The target is an ASCH domain-containing protein from an uncultured Desulfovibrio sp.

Target sequence: MIYPVISIRQPWAALILLGLKDIENRSWPLPDAYVGVPILLHSSKASRFDPQSINREAHRRGMCILPCDARHVARTGCILGAIVFDGCQGNFGTPQSRWCDEDALFWWHIQEVTRLPQPIPASGHLRFWTFDLV

Starting nanobody (the binder and first template, numbered sequentially): EVKLVESGGGLVQPGGSLRLSCAASGSISSFYRIGWYRQTPGKQRDLVADILLGVIEKYGDSVKGRFTISRDNTKNTVYLQMNSLKPEDTAVYYCYGAIKLNLDYWGQGTQVTVSS

Predicted complex (target, then binder):
């Protein structure tokens, strides 16, 4: 089945899949065609990624992570799971979540997350791309 | 437009087995979630098992190790193999499928009764 994919950098990808981060911050609006549909989450490839940054970013926002929960989602360059967005809001100065960046133009709200049992290595692309999951 | 039709329910003794089937009128690969919920009278529907994205199997805690979900895309059918049945498994079992957020379908339900 071919799914749309979006690439997100760590530690934000992990925080989304752990159910902590409910906003994707973007400079462009979520296309209507992607509202309510499953989108695979790919973690951007990075030469350096400190898995402890997942804990630090959660802690900065007054949240805690169980250590065993992070290991499955602390990879880069992989499809790690899927998300479902239920909408997109333009930044008009009243954030609805601790995860809204003030300098982002759009806040995409995340309604559902699902983790893959195993990461799938894949090369990422800009914006939305596609992957055949089986 | 899409219909889900369950079959295979019935009466079985404790320790017995049943296999439920859910036939879809459309392609089951269009469902990003498809599976089974159950409901006892006066309670909310509880997850029994589902398949997400065609590859992720999830099970309710009370059925893990006893129930197995599977699908056959060529027959547009999802199966629930129920082994080591207990009286607590008595419920109406519903097939459920979601194509996207807020576009989902339920079957009519099939009764499973586990009683000596």
């Amino acid at each position: 089945m071919i799914y749309p994919v979006i690439s997100i950098r760590q530690p934000w990808a992990a925080l989304i899949l752990l159910g902590l981060k409910d906003i994707e911050n973007r400079s462009w609006p979520l296309p209507d065609a992607y509202v309510g549909v499953p989108i695979l989450l790919h973690s951007s490839k990075a030469s350096r990624f400190d898995p402890q940054s997942i804990n630090r970013e959660a802690h900065r926002r007054g949240m805690c992570i169980l250590p065993c929960d992070a290991r499955h989602v602390a990879r880069t360059g992989c499809i790690l799971g899927a998300i479902v967005f239920d909408g997109c809001q333009g930044n008009f100065g009243t954030p609805q979540s601790r995860w809204c960046d003030e300098d982002a133009l759009f806040w995409w709200h995340i309604q559902e997350v699902t983790r893959l049992p195993q990461p799938i290595p894949a090369s990422g692309h800009l914006r939305f791309w596609t992957f055949d999951l089986v | 437009e899409v219909k889900l039709v369950e079959s295979g329910g019935g009466l079985v003794q404790p320790g017995g087995s049943l296999r439920l089937s859910c036939a879809a009128s459309g392609s089951i690969s269009s469902f990003y979630r498809i599976g089974w919920y159950r409901q006892t009278p006066g309670k909310q529907r509880d997850l029994v098992a589902d398949i997400l994205l065609g590859v992720i199997e999830k099970y309710g805690d009370s059925v893990k190790g006893r129930f197995t979900i599977s699908r056959d895309n060529t027959k547009n059918t999802v199966y629930l193999q129920m082994n080591s049945l207990k009286p607590e498994d008595t419920a109406v079992y519903y097939c459920y499928g979601a194509i996207k957020l807020n576009l989902d379908y339920w079957g009519q339900g099939t009764q499973v009764t586990v009683s000596s």

All structures and binding outcomes here are computational estimates, and none has been measured.

What does Y32I do in the binder's CDR1?

Prediction: Binding is expected to weaken sharply. Y32 packs against target P38 and V84 and hydrogen-bonds to target E112, whereas the variant cannot be placed reliably. Isoleucine has neither the ring nor the hydroxyl, so it probably cannot fill either role as well.

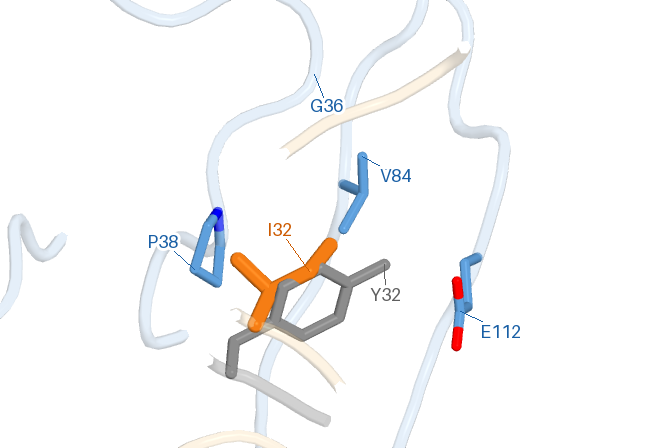
Y32I near target G36, P38, V84 and E112, with the old side chain gray, the new one orange and target residues blue. Each close-up shows one of several predicted models, with close polar atoms joined by dashes; the text counts only contacts that most of the models share.

How does L53M+I99Y+K100H fare?

Prediction: The combination is predicted to be highly damaging. In the template, CDR2 residue L53 nestles against target Y3, P38 and L133, while in CDR3, I99 grazes target P38 and K100 rests on target V37. No dependable complex emerges for the variant, and no single substitution can be blamed.

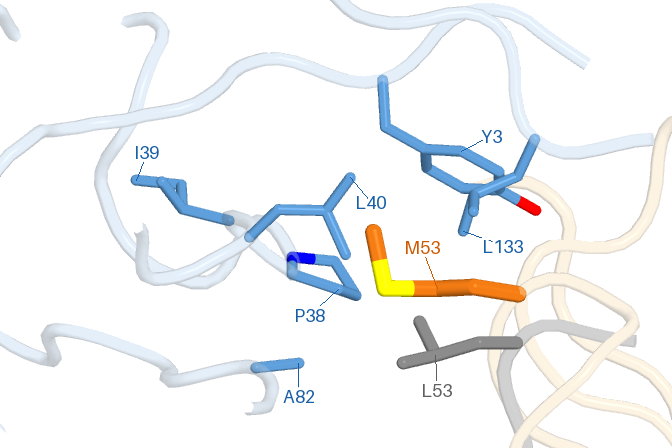
L53M with target Y3, P38, I39, L40, A82 and L133.

What follows from Y32F+L53I+K100Y?

Prediction: Affinity is expected to fall steeply, again without a trustworthy binding arrangement. This step removes the hydroxyl that bonds to target E112, shifts the branching of binder residue 53 and puts a ring beside target V37. Any of these might contribute.

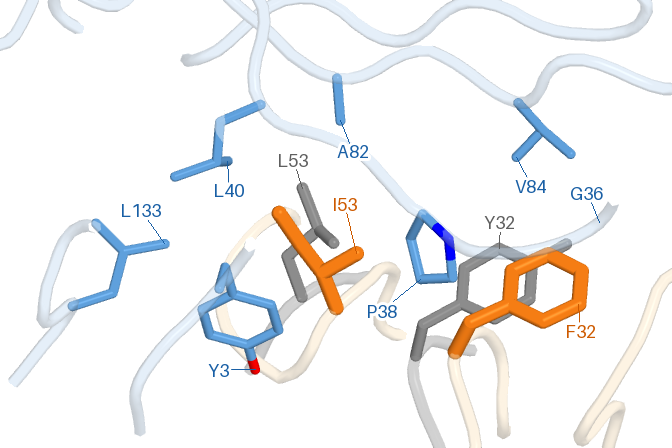
L53I and Y32F with target Y3, G36, P38, L40, A82, V84 and L133.

What happens with L101I in CDR3?

Prediction: This substitution is predicted to diminish binding greatly. Isoleucine keeps the main-chain hydrogen bond to target G36 and the packing on G36 and V84, but loses leucine's contacts with target D86 and Q111. Binder Y32 also loses target V84 and its bond to E112. Branching nearer the backbone seems to shorten the reach and unsettle the neighboring contacts.

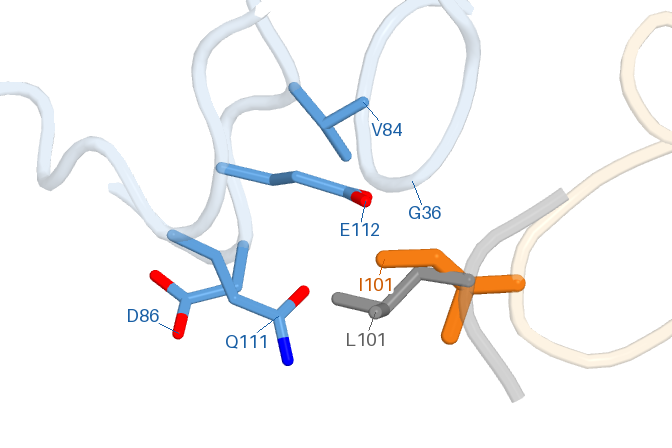
L101I with target G36, V84, D86, Q111 and E112.

What is the effect of I99K?

Prediction: Lysine is predicted to be tolerated, leaving binding about level, and the template stays. I99 only brushes target P38, and K99 makes no lasting contact, so this position probably contributes little. Binder Y32 slips off target V84 at no evident cost.

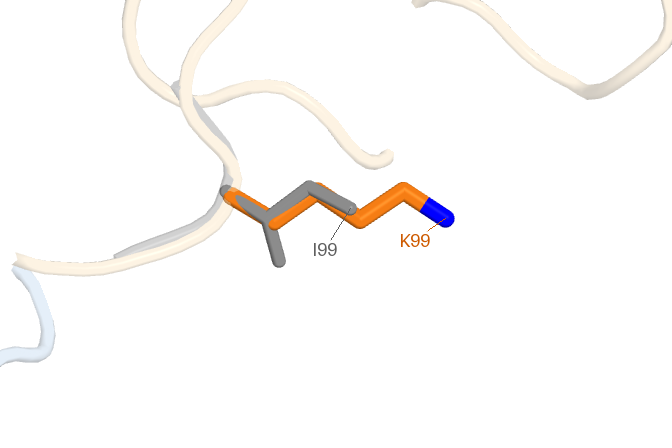
I99K, with no target residue close enough to be drawn.

How does I56N in CDR2 affect binding?

Prediction: It is expected to reduce affinity severely. I56 packs against target T114 and L116. Asparagine instead touches target P117 and hydrogen-bonds to the backbone of R115, while binder L53 loses target P38. The new polar bond apparently cannot repay the lost nonpolar packing.

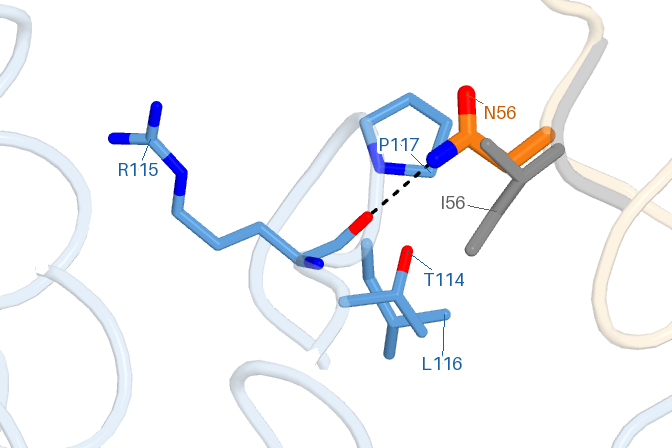
I56N beside target T114, R115, L116 and P117.

What does Y32F do on its own?

Prediction: Weaker binding is predicted. Phenylalanine stays on target P38 but loses V84 and the hydrogen bond to E112. Binder R33 gains a salt bridge to target E112, evidently without making up the difference. Since only the hydroxyl is removed, that group appears to matter.

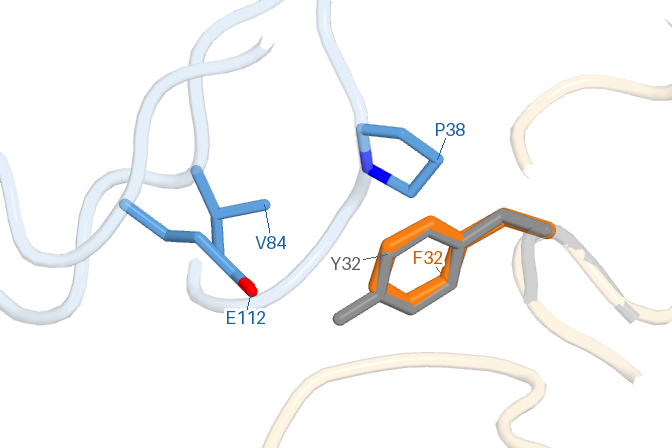
Y32F with target P38, V84 and E112.

What comes of L53W+I99V+K100E?

Prediction: A large loss of affinity is expected, and the variant finds no reliable position on the target. Tryptophan may crowd the site among target Y3, P38 and L133, but the charge reversal at binder position 100 and the smaller residue at 99 cannot be ruled out.

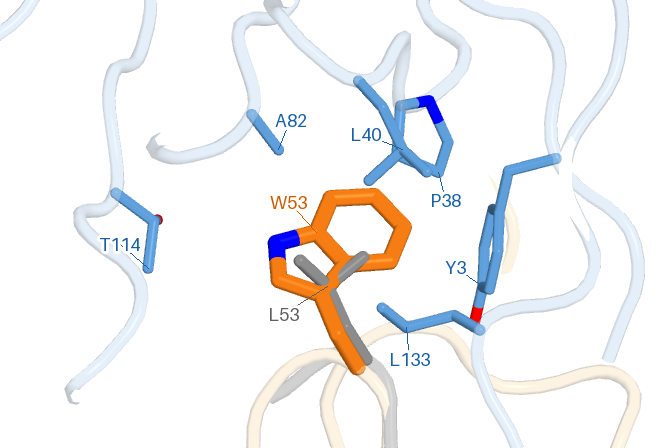
L53W, laid onto the template's pose, with target Y3, P38, L40, A82, T114 and L133.

How does the binder respond to I56V?

Prediction: Valine is predicted to be advantageous, and I56V enters the template. It keeps isoleucine's packing on target T114 and L116, and binder L53 now reaches T114 too. A smaller side chain that remains nonpolar may let CDR2 settle more closely.

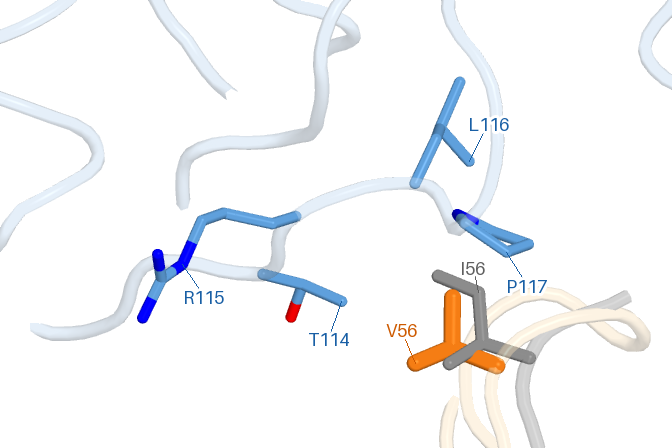
I56V beside target T114, R115, L116 and P117.

What does V55Y do next door?

Prediction: It is predicted to boost binding and is carried forward. In the current template, V55 merely skims target L116, P117, L133 and V134. Tyrosine packs against the first three, its broad ring plausibly covering nonpolar surface that valine leaves open. Nearby, binder L53 trades target T114 for L133, binder V56 trades target L116 for P117, and binder K100 loses target G36.

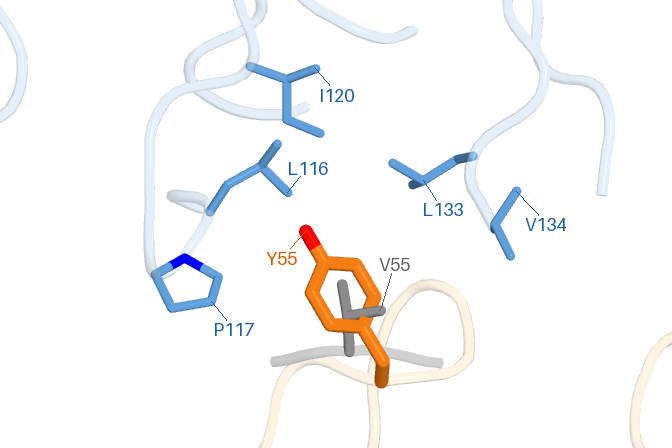
V55Y with target L116, P117, I120, L133 and V134.

What is the outcome of G54E in CDR2?

Prediction: Affinity is expected to stay about the same, so the template is unchanged. Glycine hardly meets target Y3, whereas glutamate hydrogen-bonds to Y3 and to the backbone of target M1, and packs against M1. Binder L53 gains target T114, and binder Y55 gains target V134. These contacts bring no net benefit, perhaps because taking a carboxylate out of water is costly.

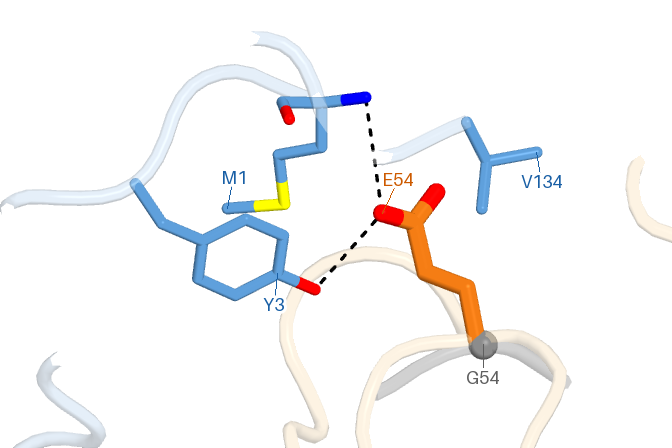
G54E with target M1, Y3 and V134.

What does R33S do in CDR1?

Prediction: Serine is predicted to be very damaging, leaving no credible placement for the binder. R33 has only marginal contact with target E112 in the template, so direct contacts do not explain the size of the loss. Arginine may attract that acidic residue from a distance or support the binder's loops.

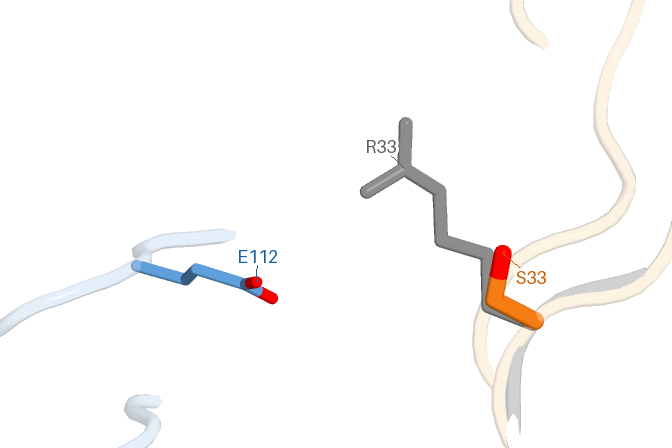
R33S, laid onto the template's pose, with target E112.

How does L52V+G54E+A98R compare with the template?

Prediction: Together these substitutions are expected to enhance affinity, and all three join the template. In CDR3, R98 forms a salt bridge with target E112 where alanine had no stable contact. In CDR2, V52 keeps leucine's contact with target T114, while E54 bonds to target Y3 and the M1 backbone and packs on M1 and V134. Binder Y55 gains target V134, and binder L53 shifts from target L133 to T114. The salt bridge is a plausible contributor, since G54E alone is neutral, but neither A98R nor L52V is tested separately.

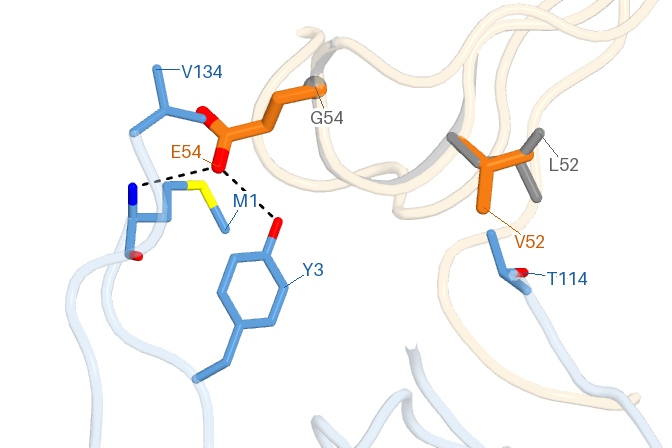
G54E and L52V with target M1, Y3, T114 and V134.

What results from V56I+R98F+K100R?

Prediction: This step is predicted to weaken binding markedly. F98 gives up the salt bridge to target E112 and only grazes P38. I56 keeps target P117 but exchanges T114 for L116, and R100 packs on target V37. Binder Y32 leaves target V84 and its E112 bond for contact with A82 and a bond to T114, while binder L53 moves from target P38 to L40. Losing these links to E112 and undoing I56V are both plausible causes of the drop.

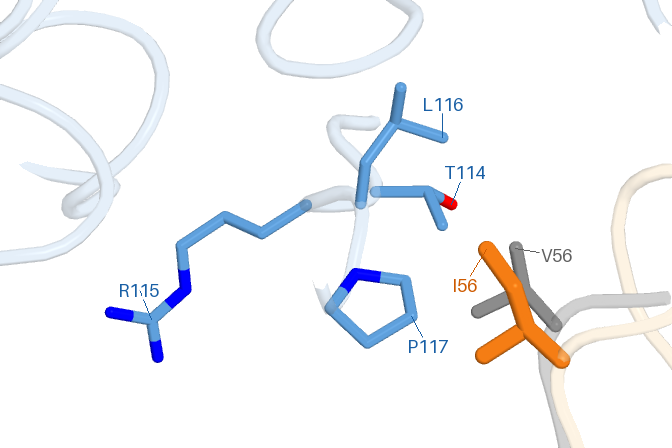
V56I beside target T114, R115, L116 and P117.

What does K100R do alone?

Prediction: Little change in binding is expected, and the template keeps lysine. K100 lies loosely against target V35, G36 and V37, while arginine packs on V37 and hydrogen-bonds to the V35 backbone. Either basic residue seems acceptable, suggesting that the previous step's loss involves its other substitutions.

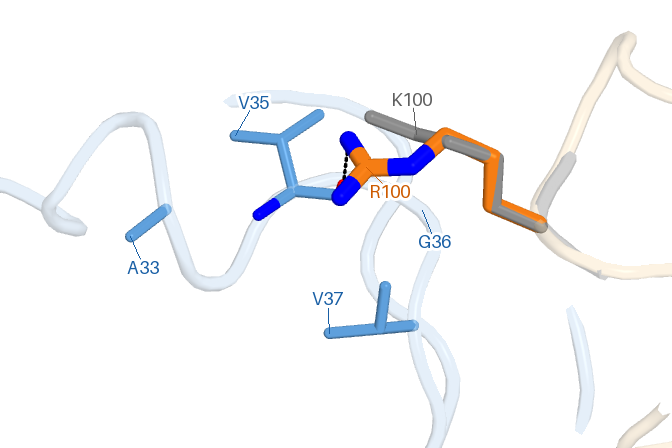
K100R with target A33, V35, G36 and V37.

What difference does S29M make in CDR1?

Prediction: It is predicted to be tolerated without a clear gain, and is not adopted. Serine scarcely reaches target M1, while methionine packs against it. Contact with this terminal residue may be too exposed to add much.

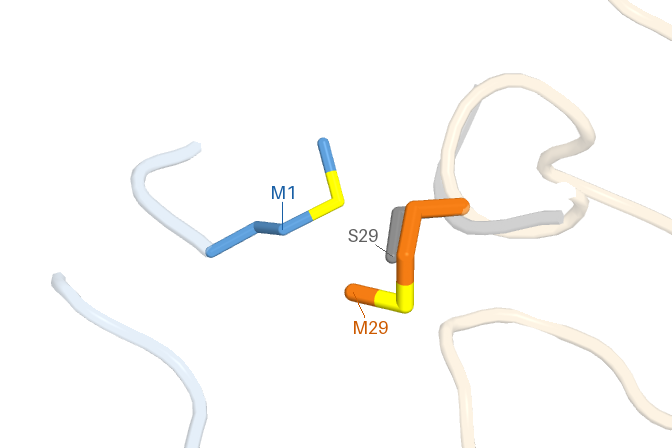
S29M beside target M1.

The best design overall carries L52V+G54E+V55Y+I56V+A98R. It is predicted to bind far more strongly than the starting nanobody, with a confidently modelled interface.

Final sequence: EVKLVESGGGLVQPGGSLRLSCAASGSISSFYRIGWYRQTPGKQRDLVADIVLEYVEKYGDSVKGRFTISRDNTKNTVYLQMNSLKPEDTAVYYCYGRIKLNLDYWGQGTQVTVSS

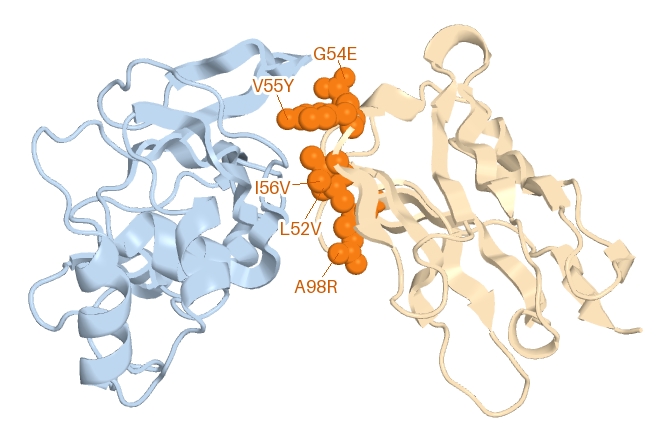
The whole final complex, with the target pale blue, the binder pale orange and side chains that differ from the start as orange spheres.

The predictions favor a binder that combines well-fitted nonpolar packing with polar partners for target E112. Binder position 32 does best with tyrosine, its ring on target P38 and V84 and its hydroxyl bonded to E112. Arginines at binder positions 33 and 98 both form salt bridges to E112 in the final model, though the benefit of R98 is seen only in combination. Leucine is favored at binder position 101, reaching target V84, D86 and Q111 while its backbone bonds to G36.

In CDR2, the predictions favor an aromatic ring at 55 over target L116, P117, L133 and V134, and a small nonpolar valine at 56 against target T114 and P117. Binder L53, on target Y3, P38, A82 and T114, is safest kept, although its replacements are tested only alongside other substitutions. Binder V52 and E54 fit the final interface without a demonstrated benefit of their own, and the single substitutions tried at 29, 54, 99 and 100 are neutral.

The predictions argue against removing the ring or hydroxyl of binder Y32, shortening R33 to serine, putting isoleucine at 101 or putting asparagine at 56. An added hydrogen bond or contact does not by itself mean stronger predicted binding, especially when it displaces existing packing.